The target is a nuclear transport factor 2 family protein from Rhizobium meliloti.

Target sequence: MTRTLDGWRIVHEHNDADIYAATYLPEAVLIFPGIGRIDVDTAVEAIRGENAAGRHWAEVSFSAETAVEVAAGTCLLAYHADARWNDQPTAEAVDCLTVYVKRDGRWRVAAHQQTASA

Starting nanobody, numbered sequentially along the chain: DVQLVESGGGLVQPGGSLRLSCAASGFTFSSYVMGWFRQAPGKEREFIGAIGGKGGNTYYAVSEKGRFTISRDNSKNTLYLQMNSLRPEDTAVYYCAAARSLLGFRQGGGESYWGQGTLVTVSS

Computed backbone of the complex, before any changes:
Amino acid sequence: MTRTLDGWRIVHEHNDADIYAATYLPEAVLIFPGIGRIDVDTAVEAIRGENAAGRHWAEVSFSAETAVEVAAGTCLLAYHADARWNDQPTAEAVDCLTVYVKRDGRWRVAAHQQTASA
Amino acid sequence: DVQLVESGGGLVQPGGSLRLSCAASGFTFSSYVMGWFRQAPGKEREFIGAIGGKGGNTYYAVSEKGRFTISRDNSKNTLYLQMNSLRPEDTAVYYCAAARSLLGFRQGGGESYWGQGTLVTVSS
């Protein structure tokens, strides 16, 4: 469980599309507040565009983690994330639910949903 | 002094077409992702779609049925929304928005700018 959060942090801190693609299943469902559902390819393209513009997370922290293995090889992780872009003075805060599945011996993301914390 | 000013709204009959414009100033237009949103009376604001800074990539909400086309003209600092086959349920205030990335449009994100909106009414 802690290892999957470290993987998520590495993706965001490095803003590396290849690590993101290795972490998320290609069929993963992503839901963001105000935008709605987007697919992994769209999210990867947004990350590539941000990286080309010199944008990356300057600070990322996770808290209030709750992990539940609901079936063999399926885990829900609920957590709070605070993250600040290098070009923003303030952090964004979201509450997250992420579904992990074990595929080929590795935990991969099958779903990720964010809710704005305020 | 970021400003986004929508125009082109009005009354249109069902089946009609309308083109909305958004004039942008106060930032480097070509470096921002531009988006269209709408809010019908009594409903939450709804994402329609977005277009990347160079104009190559467009992203439409899953619920979008192919009646709307987003484009931009970076030489005029202007974003467009072409709406075809309009229906009464398209009645809403339409908003232009700008962000450094698609994910910057997230509710609660700290990096988006918004226009005041233009009203589109579809009624017979």
């Amino acid at each position: 469980m802690t290892r999957t959060l470290d993987g998520w942090r590495i993706v965001h801190e490095h803003n590396d599309a290849d690590i993101y693609a290795a972490t998320y299943l290609p069929e993963a469902v992503l839901i963001f507040p105000g935008i709605g559902r987007i697919d992994v390819d769209t999210a990867v393209e947004a990350i590539r565009g941000e990286n080309a513009a010199g944008r990356h997370w300057a600070e990322v922290s996770f808290s209030a983690e709750t992990a539940v293995e609901v079936a063999a090889g399926t885990c829900l992780l609920a957590y709070h994330a605070d993250a600040r872009w290098n070009d923003q003075p303030t952090a964004e805060a979201v509450d997250c639910l992420t579904v992990y599945v074990k595929r080929d011996g590795r935990w991969r993301v099958a779903a990720h949903q964010q809710t704005a914390s305020a | 002094d970021v400003q986004l000013v929508e125009s082109g709204g009005g009354l249109v009959q069902p089946g009609g077409s309308l083109r909305l414009s958004c004039a942008a100033s106060g930032f480097t237009f070509s470096s921002y992702v531009m988006g269209w949103f709408r809010q019908a009376p009594g409903k939450e604001r709804e994402f329609i779609g977005a277009i990347g800074g160079k104009g190559g990539n467009t992203y439409y909400a899953v619920s979008e049925k192919g009646r709307f086309t987003i484009s931009r003209d970076n030489s005029k600092n202007t974003l467009y929304l072409q709406m075809n086959s309009l229906r009464p349920e398209d009645t809403a205030v339409y908003y232009c928005a700008a962000a450094r990335s698609l994910l910057g449009f997230r509710q609660g994100g700290g990096e988006s700018y918004w226009g005041q909106g233009t009203l589109v009414t579809v009624s017979s």

All structures and effects described here come from computed predictions, not from measurement.

The first variant carries Y59D, in the binder's CDR2. Where this edit is made, predicted affinity falls far below that of the starting design. Binder Tyr59 rests against Thr42 on a target helix, whereas the aspartate variant cannot be placed reliably. Trading a broad ring for a short, charged side chain probably removes useful packing. The starting design remains the template, meaning the best design so far, on which the next edit is made.

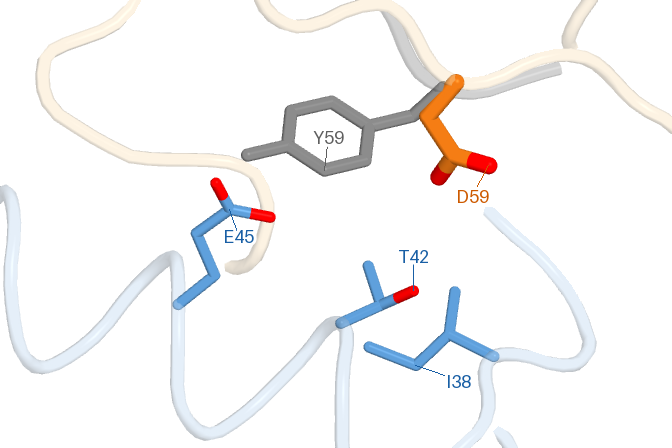
Y59D laid onto the template's pose near target Ile38, Thr42 and Glu45, with the old side chain gray, the new one orange and target residues blue. The close-ups each come from a single predicted structure, whose polar contacts are dashed; the discussion ignores those that don't recur across predictions.

With R106S, in CDR3, predicted binding comes out weaker than for the template. Binder Arg106 lies against target Phe32 and Pro33, forms a salt bridge with Glu92 and hydrogen-bonds to Gln114. The variant has no dependable pose, but serine is presumably too short to span these partners, and it has no charge to offer the glutamate.

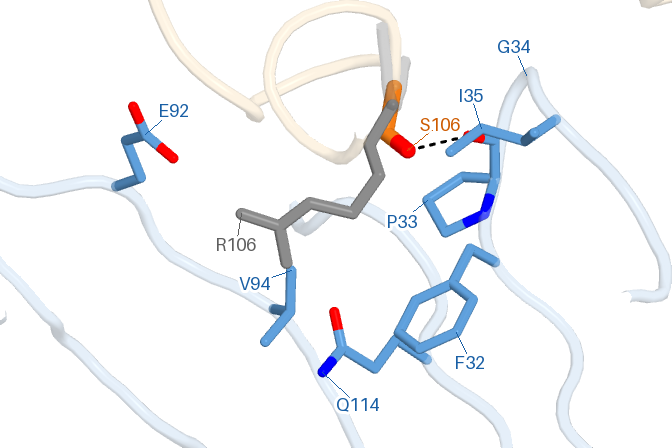
R106S among target Phe32, Pro33, Glu92 and Gln114.

With Y59E, the modelled complex seems far more loosely bound than the template. Glutamate reaches one carbon farther than aspartate, yet the binder's placement is again uncertain. Both acids give up the ring that covers target Thr42, and both may be repelled by the nearby target Glu45.

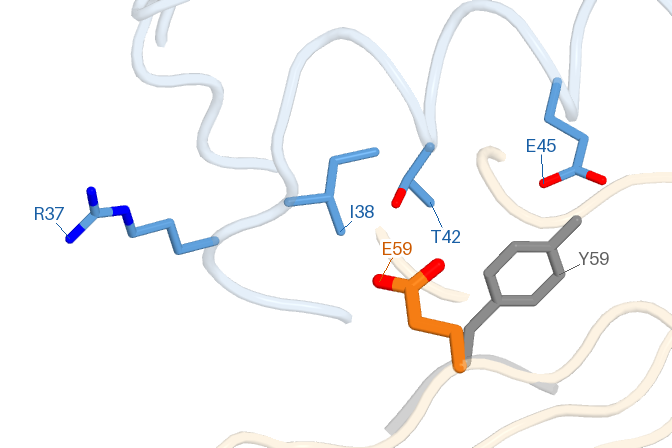
Y59E laid onto the template's pose, beside target Arg37, Ile38, Thr42 and Glu45.

The CDR3 pair L103I and Q107M, set against the template, is predicted to be worse. Binder Leu103 touches target Phe32, while binder Gln107 lies on target Pro33 and shares a backbone hydrogen bond with it. No trustworthy pose shows what replaces these contacts, and the loss cannot be assigned to either edit alone.

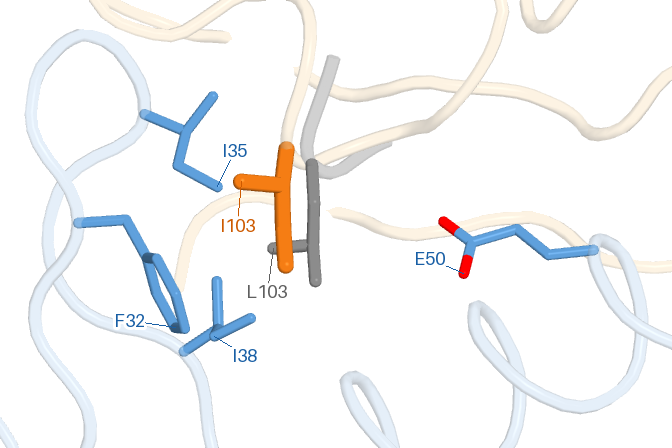
L103I with target Phe32, Ile35, Ile38 and Glu50.

Where N57K in CDR2 and S101Y in CDR3 are made together, predicted affinity climbs steeply. Binder Lys57 still leans on target Glu45, though without the asparagine's hydrogen bond. Binder Tyr101 gives up the serine's hydrogen bond to target Glu50 but spreads across Glu50, Ala53 and Arg55, and framework Val62 gains contact with target Ile38. Broader packing and a positive charge near an acid could both help, but their shares cannot be separated here. Both edits enter the template.

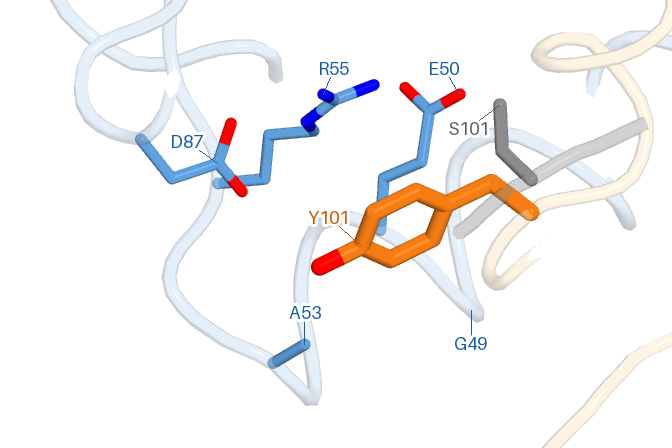
S101Y beside target Glu50, Ala53 and Arg55.

With E111W, in CDR3, binding is expected to be much weaker than for the new template. Binder Glu111 forms a salt bridge with target Arg55, although it also sits near the like charge of target Glu92. Tryptophan cannot make that bridge and adds considerable bulk. Either could matter, but the variant's pose is too uncertain to tell.

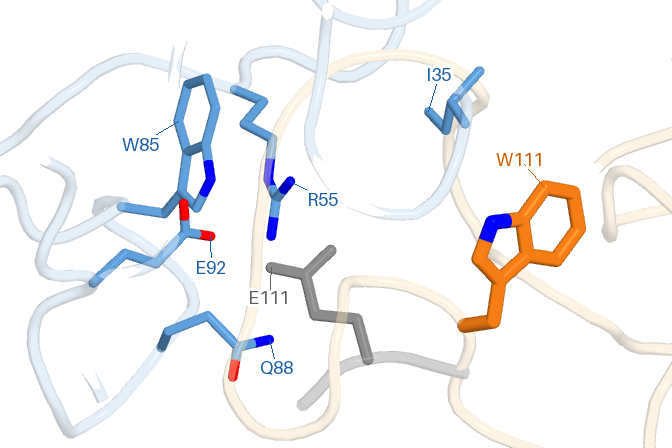
E111W laid onto the template's pose, near target Arg55, Trp85, Gln88 and Glu92.

With E111N, the predicted complex seems more loosely bound. The binder's asparagine hydrogen-bonds to target Arg55, Gln88 and Glu92, and no longer places an acid beside Glu92. These neutral interactions apparently do not repay the loss of the salt bridge to Arg55, and the template keeps Glu111.

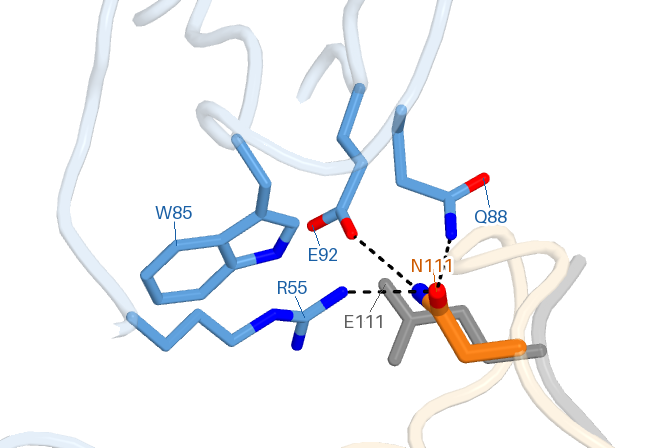
E111N with target Arg55, Trp85, Gln88 and Glu92.

The combination of Y101H and E111D, compared with the template, is computed to be far worse. Binder His101 loses the tyrosine's contact with target Ala53, but touches Glu50, Arg55 and Trp85 and hydrogen-bonds to the first two. Binder Asp111 retains the salt bridge to target Arg55 and adds a hydrogen bond to Gln88. These contacts do not explain so large a loss, and neither edit is tested alone.

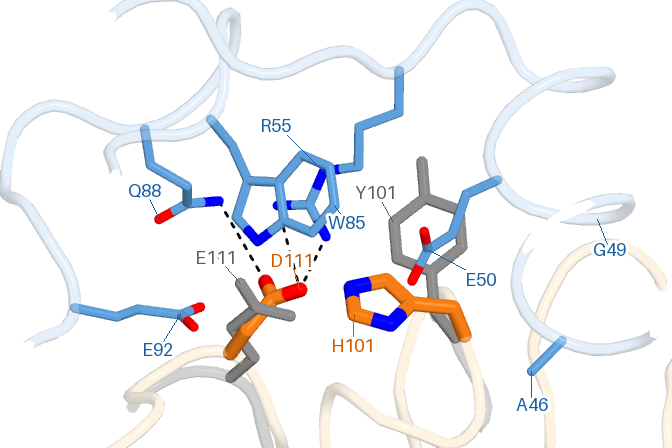
Y101H and E111D among target Glu50, Arg55, Trp85 and Gln88.

Where L103F is made in CDR3, the binder's modelled affinity rises. Leucine reaches only target Phe32, whereas phenylalanine also meets Ile35, Ile38, Ala43 and Ala46. The larger ring seems to fill a hydrophobic hollow between the target's strands and helix. Framework Val62 also gains a backbone hydrogen bond with target Arg37 and a contact with Asp39. Phe103 is carried forward.

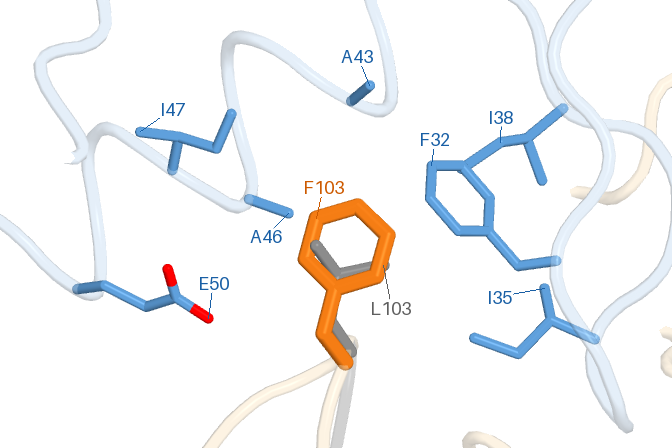
L103F among target Phe32, Ile35, Ile38, Ala43 and Ala46.

With G104D, at the next CDR3 position, predicted binding comes out stronger than for the template. Glycine makes no lasting contact, but aspartate forms a salt bridge with target Arg55. Binder Glu111 loses both its own bridge to Arg55 and its closeness to target Glu92, so position 104 may be the better place from which to pair with the arginine. In addition, binder Lys57 now bridges to target Glu45, and binder Arg106 and Gln107 gain packing against target Pro33 and Ala116, respectively. Asp104 joins the template.

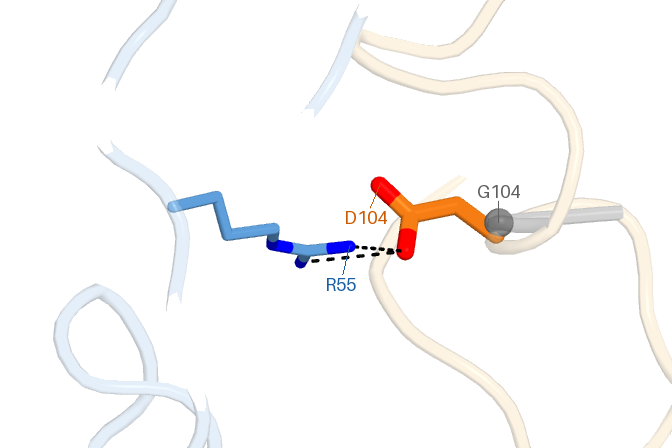
G104D beside target Arg55.

With R106S, now made on this updated template, the modelled complex seems less tightly bound. Serine hydrogen-bonds to the backbone of target Pro33, but gives up the arginine's packing on Phe32, Pro33 and Ile35 and its polar links to Glu92 and Gln114. Contact with target Ile35 also passes from binder Phe105 to Phe103. The same edit has now cost predicted affinity in two backgrounds, which suggests that the arginine itself matters.

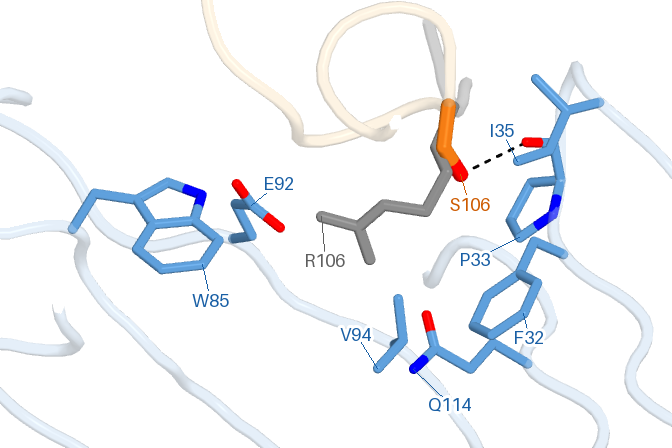
R106S with target Phe32, Pro33, Ile35, Glu92 and Gln114.

The CDR3 edit Q107T, judged against the template, is predicted to be about equivalent. Threonine keeps the backbone hydrogen bond to target Pro33 and lies against Pro33 and Ala116, just as glutamine does. A bond between backbones needs no particular side chain, which may explain the tolerance. The template retains Gln107.

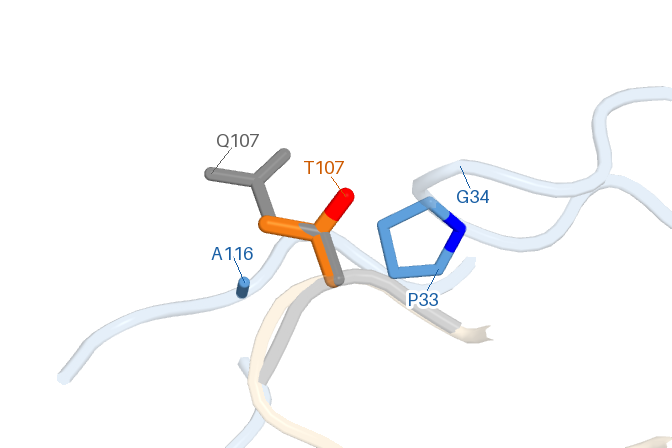
Q107T beside target Pro33, Gly34 and Ala116.

Where F103V is made, predicted affinity drops. The binder's phenylalanine sits against target Phe32, Ile38, Ala43 and Ala46, while valine only grazes Glu50, Arg55 and Trp85. Framework Phe47 also loses contact with target Ile38. Being hydrophobic appears insufficient here if the side chain is too small to reach into the hollow.

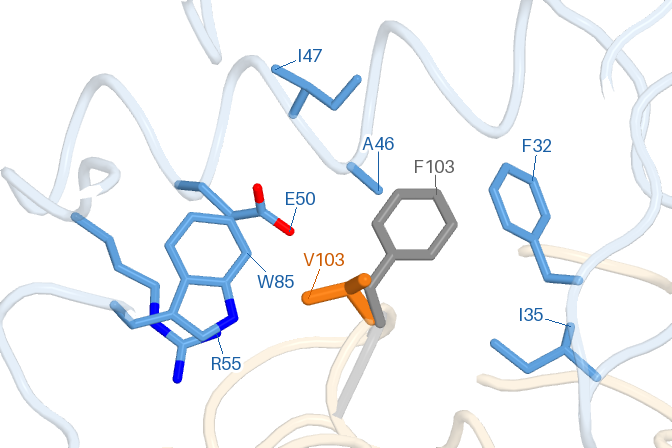
F103V with target Phe32, Ala46, Glu50, Arg55 and Trp85.

With Y101G, computed binding comes out weaker than for the template. Removing the binder's ring leaves only glancing contact with target Glu50 and Arg55, and none with Ala53. Binder Asp104 ends up near the like charge of target Glu92, and binder Phe47 parts from target Ile38. Lost packing is a likely cause, and glycine may also make the loop more flexible.

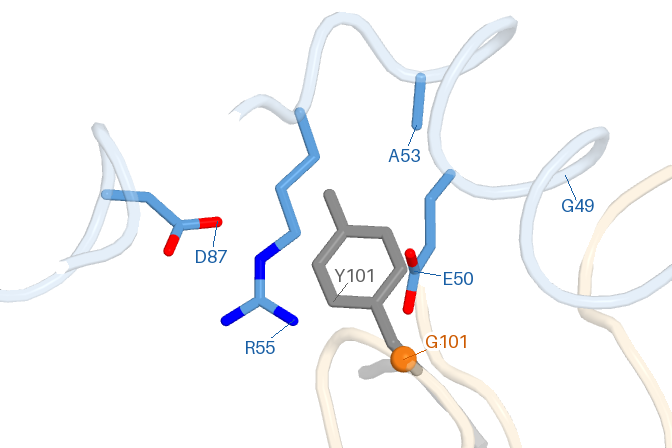
Y101G beside target Glu50, Ala53 and Arg55.

With F103K, the predicted complex seems more loosely held. Lysine finds different target partners, forming a hydrogen bond to Asn15 and a salt bridge to Glu50 while lying along Glu50 and Trp85. The ring's hydrophobic contacts disappear, and framework Phe47 and Val62 lose touch with target Ile38 and Asp39, respectively. The new polar bonds appear to be worth less than the nonpolar packing they replace.

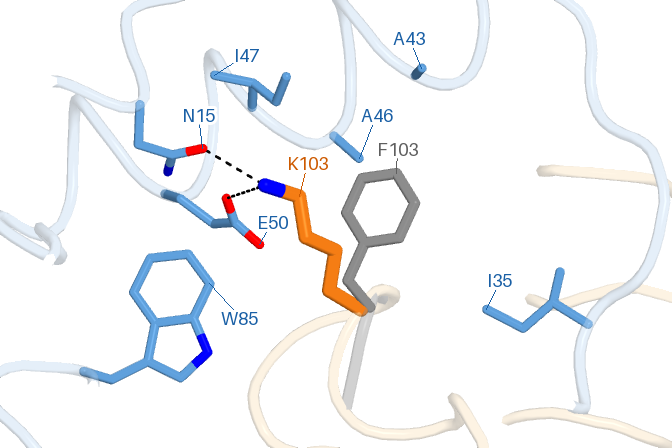
F103K among target Asn15, Ala43, Ala46, Glu50 and Trp85.

The CDR3 pair R106D and G109H, weighed against the template, is predicted to be worse. Of the arginine's target contacts, Asp106 keeps only Pro33, and it sets a negative charge near Glu92 where a salt bridge had been. Binder His109 rests on that glutamate, which glycine hardly reaches. Binder Leu102 and Phe103 gain contact with target Ile35, but binder Gln107 loses its backbone bond and its packing. The charge reversal is a plausible cause, although the pair does not isolate it.

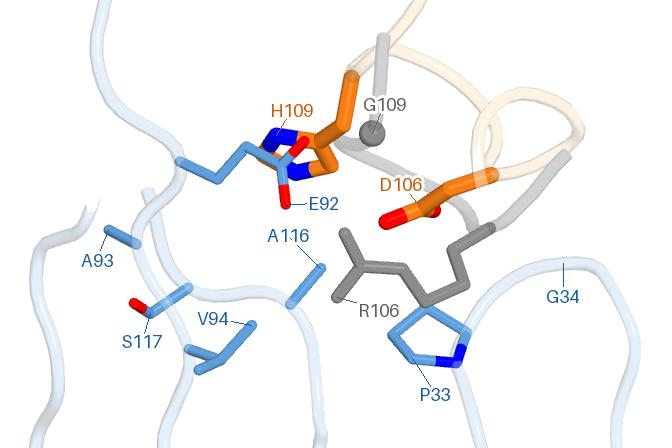
R106D and G109H near target Pro33, Glu92 and Ala116.

Where Y101E is made, predicted affinity is roughly preserved. Glutamate still lies against target Glu50 and Arg55, though not Ala53. Elsewhere, binder Glu111 gains a backbone hydrogen bond to target Gln88, and binder Phe47 loses contact with target Ile38. Taken with the glycine result, this suggests that position 101 benefits from a side chain long enough to pack, which need not be aromatic. Tyr101 stays in the template.

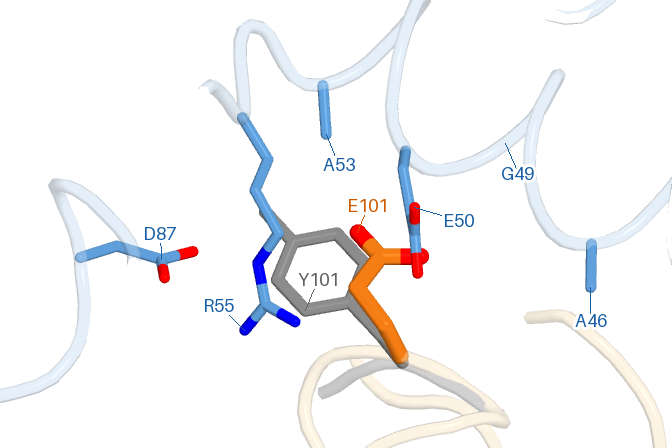
Y101E beside target Glu50, Ala53 and Arg55.

With Y59N and R106N, binding is expected to be weaker than for the template. Binder Tyr59 by now covers target Thr42, Glu45 and Ala46, whereas Asn59 finds no steady partner. Binder Asn106 touches target Pro33 and hydrogen-bonds to the backbone of Ile35, but lacks the links to Glu92 and Gln114. The binder also loses the Lys57 salt bridge, brings Asp104 near target Glu92, and meets target Ile35 with Leu102 and Phe103 in place of Phe105. Either edit could account for the decline, and neither is kept.

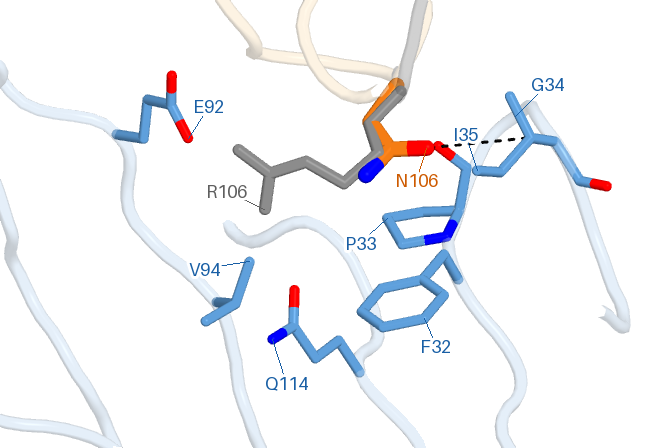
R106N among target Pro33, Ile35, Glu92 and Gln114.

The best design overall carries N57K, S101Y, L103F and G104D. It is predicted to bind far better than the starting design, and its interface is modelled with confidence.

Final sequence: DVQLVESGGGLVQPGGSLRLSCAASGFTFSSYVMGWFRQAPGKEREFIGAIGGKGGKTYYAVSEKGRFTISRDNSKNTLYLQMNSLRPEDTAVYYCAAARYLFDFRQGGGESYWGQGTLVTVSS

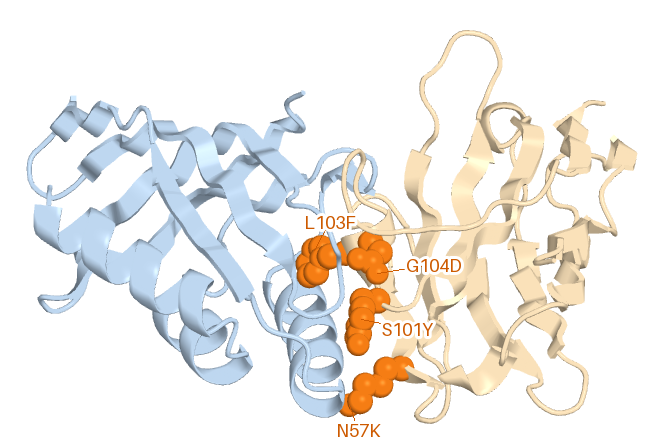
The whole final complex, with the target pale blue, the binder pale orange and the side chains of N57K, S101Y, L103F and G104D as orange spheres.

Against this target, the predictions favor a hydrophobic center flanked by matched charges. Binder position 103 does best with an aromatic ring against target Phe32, Ile38, Ala43 and Ala46. Position 106 favors arginine, which packs along target Phe32, Pro33 and Ile35 while reaching Glu92 and Gln114. Position 104 favors aspartate opposite target Arg55, and position 59 favors tyrosine against the target helix. Lysine at 57 suits target Glu45, although it is never tested alone.

Other binder positions allow more choice. Position 101 accepts tyrosine or glutamate across target Glu50 and Arg55, and position 107, which bonds through its backbone, accepts glutamine or threonine. Binder Phe47, Val62, Leu102 and Phe105 complete the modelled interface, but no variant tests them.

The predictions disfavor acids at 59, glycine at 101, small or charged side chains at 103, and short ones at 106. They also disfavor replacing Glu111 with asparagine or tryptophan while it is the acid paired with target Arg55, and combining His101 with Asp111. Extra hydrogen bonds are a poor guide on their own, since several variants gain them and still lose predicted affinity.